# Side-chain replacements in an antibody Fv against a Methanosarcinales nucleotidyl transferase domain protein

Target, a polymerase nucleotidyl transferase domain-containing protein from Methanosarcinales (possibly one domain of it): MNREEIAKEFADRILSRFEDRIEKIILFGSVARGESGANSDIDVLVVTRQKDIGTMKEICGVAYDVSIRHFTGISPKIYSHDEIVRSLRVMTTFIEEILNDEVPLHGSIRDYRAAT

Starting Fv: VH: DVQLQESGPSLVKPSQTLSLTCSVTGDSIKGRRWSWIRKFPGNRLEYMGYVRSSVIDGYNPSLKSRISITRDTSKNQYYLDLNSVTTEDTATYYCANLTKDYWGQGTLVTVSA VL: DIVLTQSPATLSVTPGNSVSLSCRASQSISNELHWYQQKSHESPRLLIKFTSTLMSGIPSRFSGSGSGTDFTLSINSVETEDFGMYFCQQTYSQHGTFGGGTKLEIK

The predicted pose of the binder on its target:
């Protein structure tokens, strides 16, 4: 199973568990650019509706389980809706890199820019 | 109340494509996992695959070369296309959301010359 | 692929007696094993999810147990409405497989 397929499995599992609490799931970084090496992590942005430590912990748990099953590291970057909108407004370096590399698995952070 | 209903032909000739529609009422199909399951003569069930979005889907490996499951959110429908059918594809086809335990009534499709 | 083997294929029982249906997985699937019932001319119905969690509206005479590779559906004091097909399903893999089924019929 290739790394993009593993990222899709991760997205599907968290959407099945937390549908109402997840807004966006975006593959980015070296895997999204097609530049990953043998030891590269799979970088996935997860945007939650609200900032919630319990939900963040559960998402990390799913990332760990999928990582173990496939012997591949999933590195979730978990931010709330408000944190992403704020980052887009100021156009941080992080969000610029996401916008350039974005491979949407669920929704797109560009949707937030269209609303503003 | 959520309702699922299968529609499509009841008879398909070998080598043709079997195309079915599942119409969903009472809930939006967006963001949810929607599956196709079939029951063969002799009462064996087979999970065929699912669609959640244009990016997230999954197929039974035994069917992967000839199955496609797609959706149309504007019509609140999702679809099964099974290519190159044989008489062994004769079955009752169900659409379902397994997480919510929503099922259609099932539709019998016979593959016969 | 994960194969689920259900036994027996057919189980004949007099109403009022208790039965156990077996589902065996070809590899460990943790607790990700679910039980469905399908009566004649009806769609399948989920009875038990995650090995032992009884679905709302399902009679308490149904129970599930097991772990890893060996799973059991138990029906205490079978009623006439319980006759039909029973299937196990695993969701440990993405495409989730069904077992071959057990037909519960009147003796």
């Amino acid at each position: 199973m290739n790394r993009e397929e593993i990222a899709k499995e991760f997205a599907d599992r968290i959407l099945s568990r937390f549908e109402d609490r997840i807004e966006k799931i975006i593959l980015f970084g070296s895997v999204a650019r097609g530049e990953s090496g043998a030891n590269s992590d799979i970088d996935v942005l997860v945007v939650t509706r609200q900032k919630d430590i319990g939900t963040m912990k559960e998402i990390c748990g799913v990332a760990y389980d999928v990582s173990i099953r496939h012997f591949t590291g999933i590195s979730p970057k978990i931010y709330s809706h408000d944190e992403i909108v704020r980052s887009l407004r100021v156009m941080t370096t992080f969000i610029e890199e996401i916008l350039n590399d974005e491979v949407p698995l669920h929704g797109s952070i560009r949707d937030y820019r269209a609303a503003t | 109340d959520v309702q699922l209903q299968e529609s499509g032909p009841s008879l398909v000739k070998p080598s043709q494509t079997l195309s079915l529609t599942c119409s969903v009422t009472g809930d939006s199909i967006k963001g949810r996992r929607w599956s196709w399951i079939r029951k063969f003569p002799g009462n064996r069930l087979e999970y065929m695959g699912y669609v959640r979005s244009s990016v997230i889907d999954g197929y039974n490996p035994s069917l992967k070369s000839r199955i496609s499951i797609t959706r149309d959110t504007s019509k609140n429908q999702y679809y099964l296309d099974l290519n190159s059918v044989t008489t062994e594809d004769t079955a009752t086809y169900y659409c379902a959301n397994l997480t919510k335990d929503y099922w259609g009534q099932g539709t019998l499709v016979t593959v016969s010359a | 692929d994960i194969v689920l083997t259900q036994s027996p294929a057919t189980l004949s029982v007099t109403p009022g007696n208790s039965v156990s249906l077996s589902c065996r997985a070809s590899q460990s699937i943790s607790n990700e094993l679910h039980w469905y019932q399908q009566k004649s001319h009806e769609s399948p119905r989920l009875l038990i999810k995650f090995t032992s969690t009884l679905m709302s509206g399902i009679p308490s005479r149904f129970s599930g147990s097991g772990s890893g590779t060996d799973f059991t559906l138990s029906i205490n004091s079978v009623e006439t409405e319980d006759f039909g097909m029973y299937f196990c399903q695993q969701t440990y893999s993405q495409h989730g497989t069904f077992g071959g089924g057990t037909k519960l019929e009147i003796k």

The site lay mainly on the target helix carrying Lys8, Glu9, Asp12, Arg13, Leu15 and Ser16, together with Glu19 in a loop, Arg69 in another helix and Leu105 in a strand. Target Asp12 was surrounded by VH Arg33, Tyr50, Arg52 and Ile56. VH Arg32 paired with target Glu19, VH Val55 rested on target Lys8 and Leu105, and VL Tyr92 and Gln94 reached target Glu9, Arg13 and Arg69.

All structures and binding changes came from computational prediction, and none was measured. Each variant was built on, and compared with, the best design so far. Residues are numbered sequentially along each chain, and those without a VH or VL label belong to the target.

## VH Arg52→Lys

With VH Arg52→Lys, predicted binding weakened sharply. In CDR-H2, the arginine had formed a salt bridge with Asp12, hydrogen-bonded to the Asp12 backbone and to Ser16, and lain against Leu15. The variant could not be placed reliably. Lysine keeps the charge, but its single amino group probably could not serve as many partners as the broad guanidinium group.

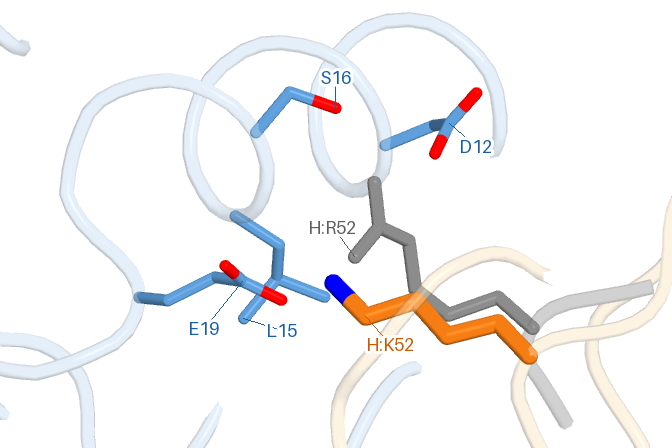
VH Arg52→Lys laid onto the earlier pose beside Asp12, Leu15, Ser16 and Glu19, with the old side chain gray, the new one orange and target residues blue. The close-ups each come from a single predicted structure, whose polar contacts are dashed; only those that persist from model to model count as bonds in the text.

## VH Ile56→Asp

According to the model, VH Ile56→Asp likely diminished binding greatly. This CDR-H2 isoleucine had packed against Asp12, and no dependable arrangement emerged without it. The replacement removed a hydrophobic surface and probably brought two negative charges together.

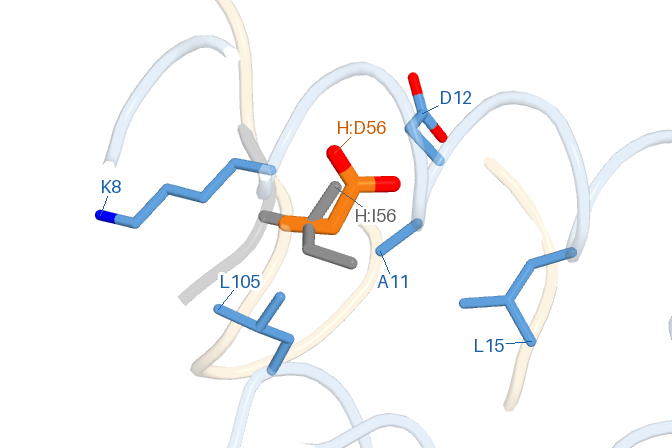
VH Ile56→Asp laid onto the earlier pose near Lys8, Ala11, Asp12, Leu15 and Leu105.

## VH Arg33→Gln

Upon VH Arg33→Gln, the complex was predicted to form less readily. The CDR-H1 arginine had supplied another salt bridge to Asp12, which neutral glutamine cannot form. That loss was a plausible cause, although the variant's position on the target remained uncertain.

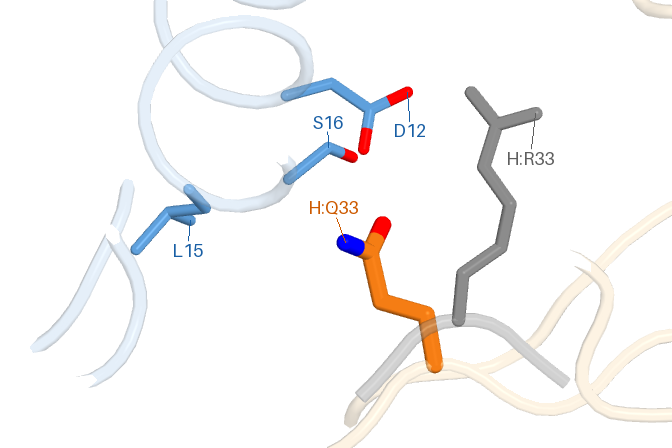
VH Arg33→Gln laid onto the earlier pose near Asp12, Leu15 and Ser16.

## VL Gln94→Arg

The VL Gln94→Arg variant showed a large loss in computed affinity. Glutamine in CDR-L3 had rested against Glu9, so a positive charge might have seemed suitable, yet the model found no convincing binding mode. Repulsion from nearby Arg13 was one possible reason. The starting design remained the best so far.

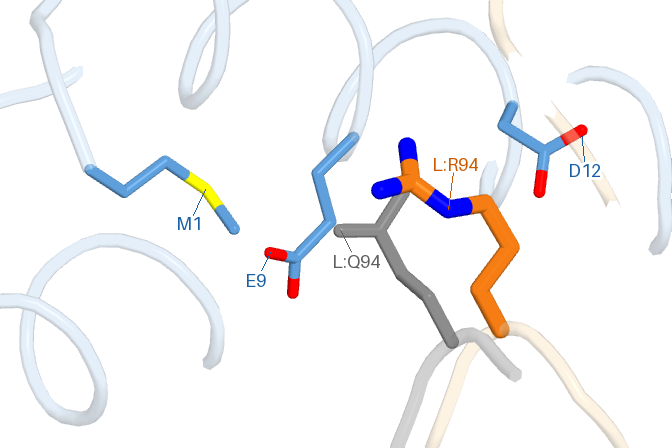
VL Gln94→Arg with Met1, Glu9 and Asp12.

## VH Thr99→Asp

For the VH Thr99→Asp variant, modelled binding improved greatly. The CDR-H3 threonine had made no consistent contact with the target, whereas aspartate lay against Ser16 and hydrogen-bonded to it. Neighbouring VH Lys100 also gained a salt bridge with Glu19. A carboxylate is a good acceptor for a serine hydroxyl, and it may have helped seat the loop. The replacement was carried forward.

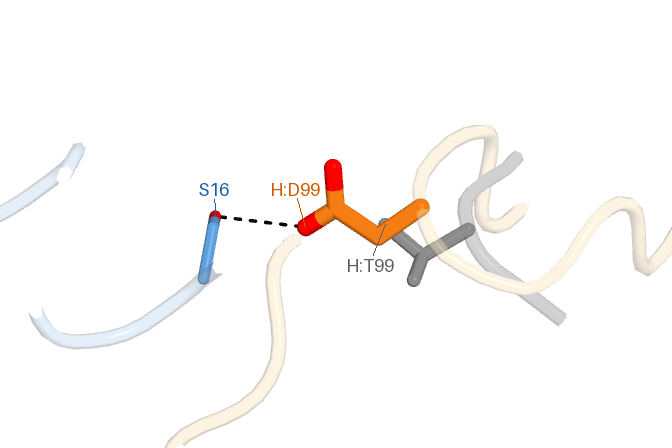
VH Thr99→Asp with Ser16.

## VH Asp99→Ser

Applied to the new best design, VH Asp99→Ser strongly disfavored predicted binding. The aspartate had engaged Ser16, but the serine variant had no well-defined placement. Serine is shorter and uncharged, and its poor result, like that of the original threonine, suggested that a hydroxyl could not stand in for the carboxylate.

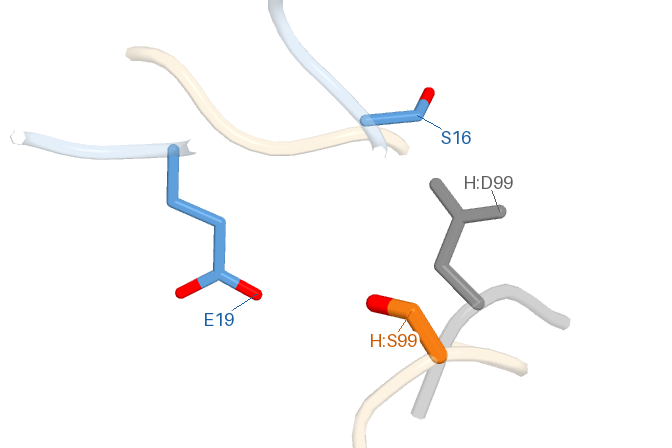
VH Asp99→Ser with Ser16 and Glu19.

## VL Tyr92→Phe

With VL Tyr92→Phe, computed binding weakened. Both CDR-L3 residues packed against Arg69 and hydrogen-bonded to Arg13 through their backbone, and the variant added contact between VH Lys100 and Glu19. The contacts therefore did not explain the decline, though a polar tip may suit these arginine surroundings better than a bare ring. Tyrosine was retained.

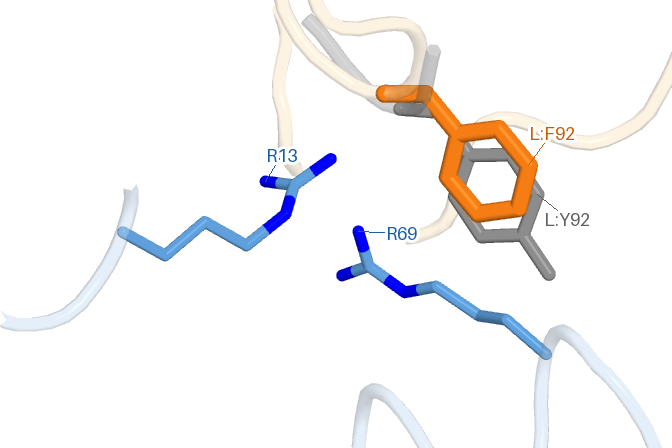
VL Tyr92→Phe with Arg13 and Arg69.

## VH Asp99→Pro

The model indicated that VH Asp99→Pro likely reduced binding severely, and it could not settle on a complex. Proline has no side-chain group to take over the hydrogen bond to Ser16, and its ring may also have distorted CDR-H3.

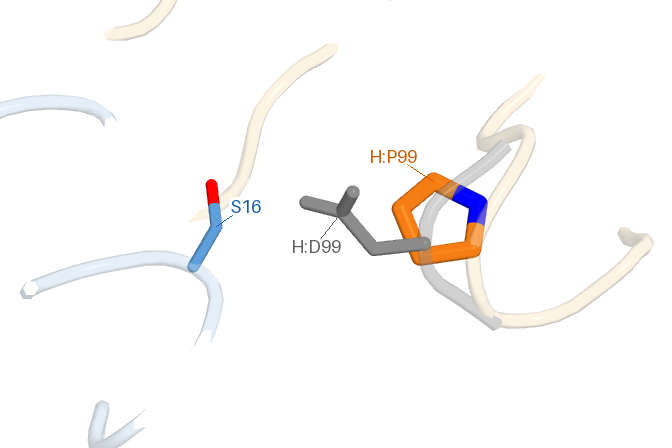
VH Asp99→Pro with Ser16.

## VH Arg33→Ile

Upon VH Arg33→Ile, the modelled complex formed far less readily. Arginine had still been paired with Asp12, while the variant could not be positioned with confidence. Taken with the glutamine result, this suggested a preference for a long, positively charged hydrogen-bond donor, which isoleucine resembles even less.

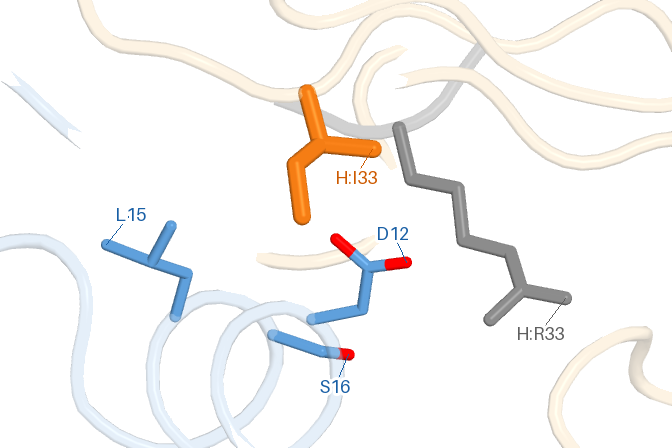
VH Arg33→Ile with Asp12, Leu15 and Ser16.

## VL Tyr92→Glu

The VL Tyr92→Glu variant showed essentially no change in predicted affinity. The backbone hydrogen bond to Arg13 persisted, and a salt bridge replaced the packing against Arg69. Elsewhere, Arg17 gained a salt bridge with VL Glu32 and contact with VL Phe50. Charge pairing may have compensated for the lost ring, but it brought no net advantage, so tyrosine stayed.

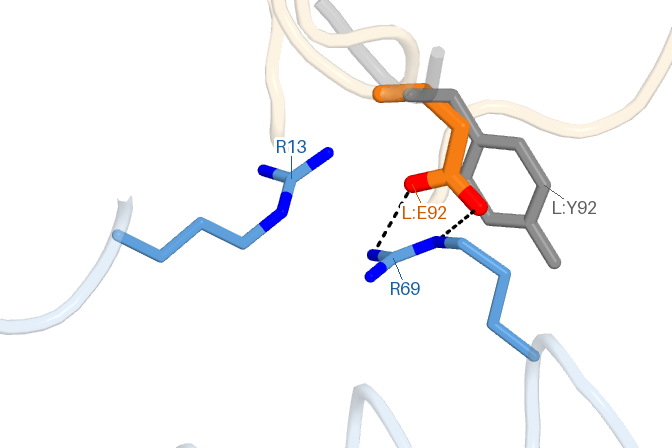
VL Tyr92→Glu with Arg13 and Arg69.

## VH Ile56→Pro

For the VH Ile56→Pro variant, expected binding deteriorated sharply. In the best design so far, isoleucine covered Ala11 as well as Asp12, but the proline variant yielded no trustworthy structure of the complex. Although nonpolar, proline probably offered too little reach or bent CDR-H2 unfavorably.

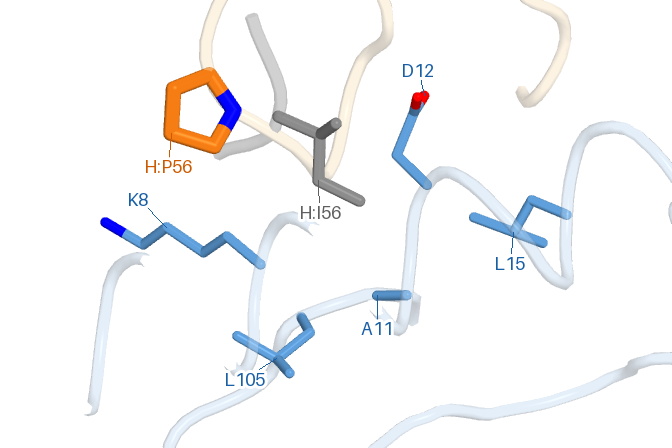
VH Ile56→Pro with Lys8, Ala11, Asp12, Leu15 and Leu105.

## VH Ile56→Leu

Applied to the best design so far, VH Ile56→Leu favored predicted binding. Leucine kept the contacts with Ala11 and Asp12 and extended them to Lys8. It branches one carbon farther from the backbone than isoleucine, which may have fitted the helix surface better. The gain came despite the loss of the salt bridge between VH Arg33 and Asp12, and leucine was carried forward.

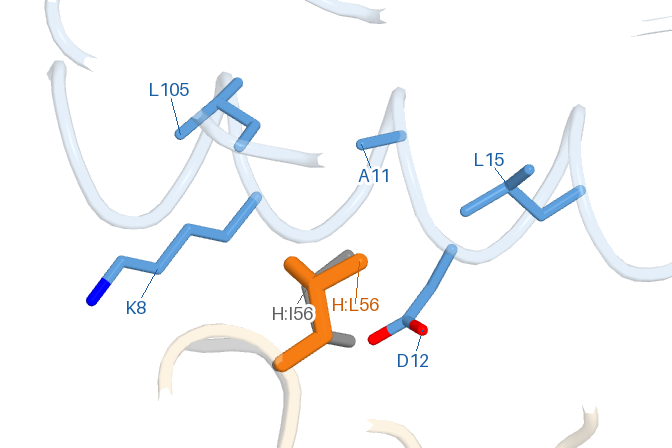
VH Ile56→Leu with Lys8, Ala11, Asp12, Leu15 and Leu105.

## VL Gln94→Tyr

With VL Gln94→Tyr, modelled binding held about steady. Glutamine had touched only Glu9, whereas tyrosine also packed against Asp12 and hydrogen-bonded to it. The contacts did not explain the lack of benefit, although Asp12 already had several polar partners. The replacement was not kept.

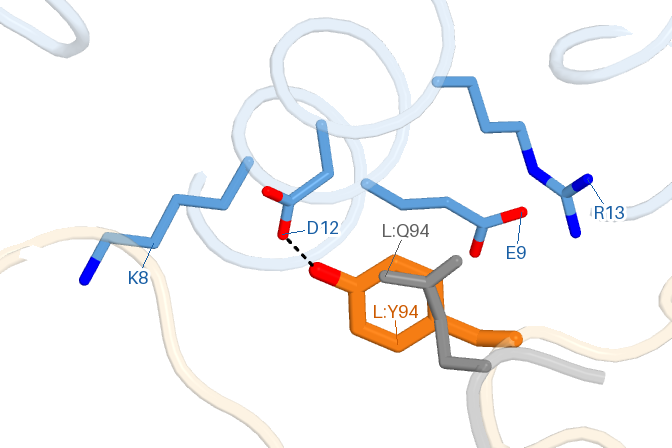
VL Gln94→Tyr with Lys8, Glu9, Asp12 and Arg13.

## VH Asp99→Ile

From the model's assessment, VH Asp99→Ile likely diminished binding greatly. No reliable placement was obtained, and a hydrocarbon side chain could not have kept the hydrogen bond to Ser16. Threonine, serine, proline and isoleucine had now all fared far worse than aspartate, pointing to its carboxylate as the useful feature.

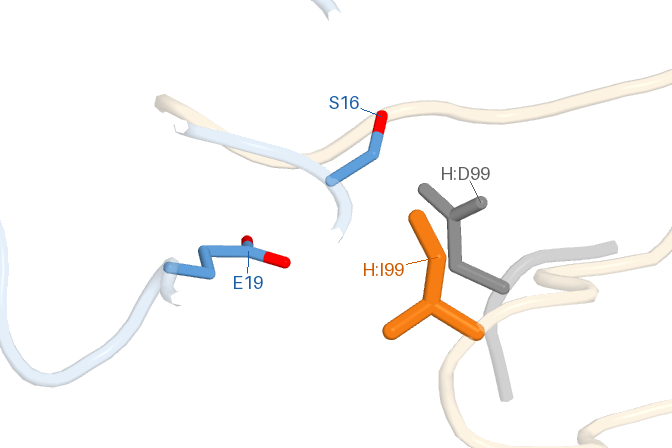
VH Asp99→Ile with Ser16 and Glu19.

## VL Gln94→Met

Upon VL Gln94→Met, the complex was predicted to form more readily. Methionine extended the original contact with Glu9 to Asp12 and Arg13. Its flexible, uncharged chain probably lay along the carbon portions of these side chains, without arginine's charge or tyrosine's rigid bulk. The replacement was kept.

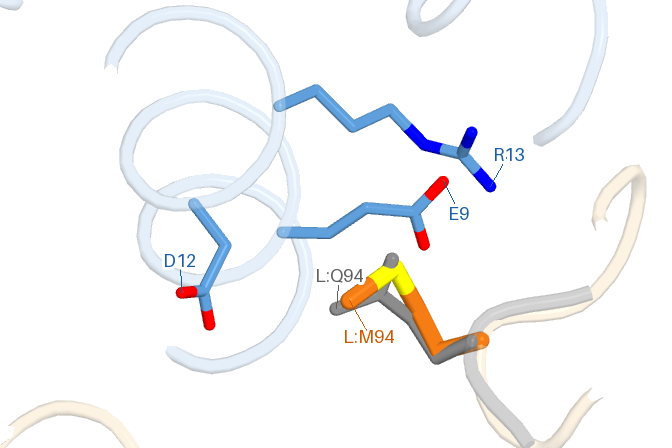
VL Gln94→Met with Glu9, Asp12 and Arg13.

## The best design

The best design combined VH Thr99→Asp, VH Ile56→Leu and VL Gln94→Met. Its predicted binding was far better than that of the starting Fv, and its interface was modelled with confidence.

Final Fv: VH: DVQLQESGPSLVKPSQTLSLTCSVTGDSIKGRRWSWIRKFPGNRLEYMGYVRSSVLDGYNPSLKSRISITRDTSKNQYYLDLNSVTTEDTATYYCANLDKDYWGQGTLVTVSA VL: DIVLTQSPATLSVTPGNSVSLSCRASQSISNELHWYQQKSHESPRLLIKFTSTLMSGIPSRFSGSGSGTDFTLSINSVETEDFGMYFCQQTYSMHGTFGGGTKLEIK

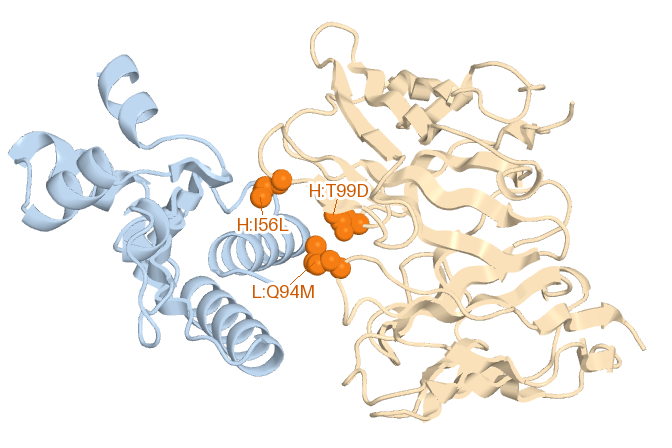
The whole final complex, with the target pale blue, the binder pale orange and the side chains that differ from the start as orange spheres.

## What the predictions favored at this site

The interface centred on Asp12 and Ser16. The predictions favored arginine at VH 52, which engaged both, and aspartate at VH 99, which bonded to Ser16. Arginine was also preferred at VH 33, although in the final design it hydrogen-bonded to Ser16 instead of pairing with Asp12. VH Tyr50 bonded to Asp12 and VH Lys100 paired with Glu19, but neither was varied.

Despite the target's charged surface, two positions favored nonpolar side chains that lay along the helix: leucine at VH 56, over Lys8, Ala11 and Asp12, and methionine at VL 94, over Glu9, Asp12 and Arg13. Beside Arg13 and Arg69, VL 92 accepted tyrosine or glutamate about equally.

The predictions argued against lysine at VH 52, glutamine or isoleucine at VH 33, aspartate or proline at VH 56, arginine at VL 94, phenylalanine at VL 92 and every tested alternative to aspartate at VH 99. An added hydrogen bond or salt bridge did not by itself ensure better predicted binding.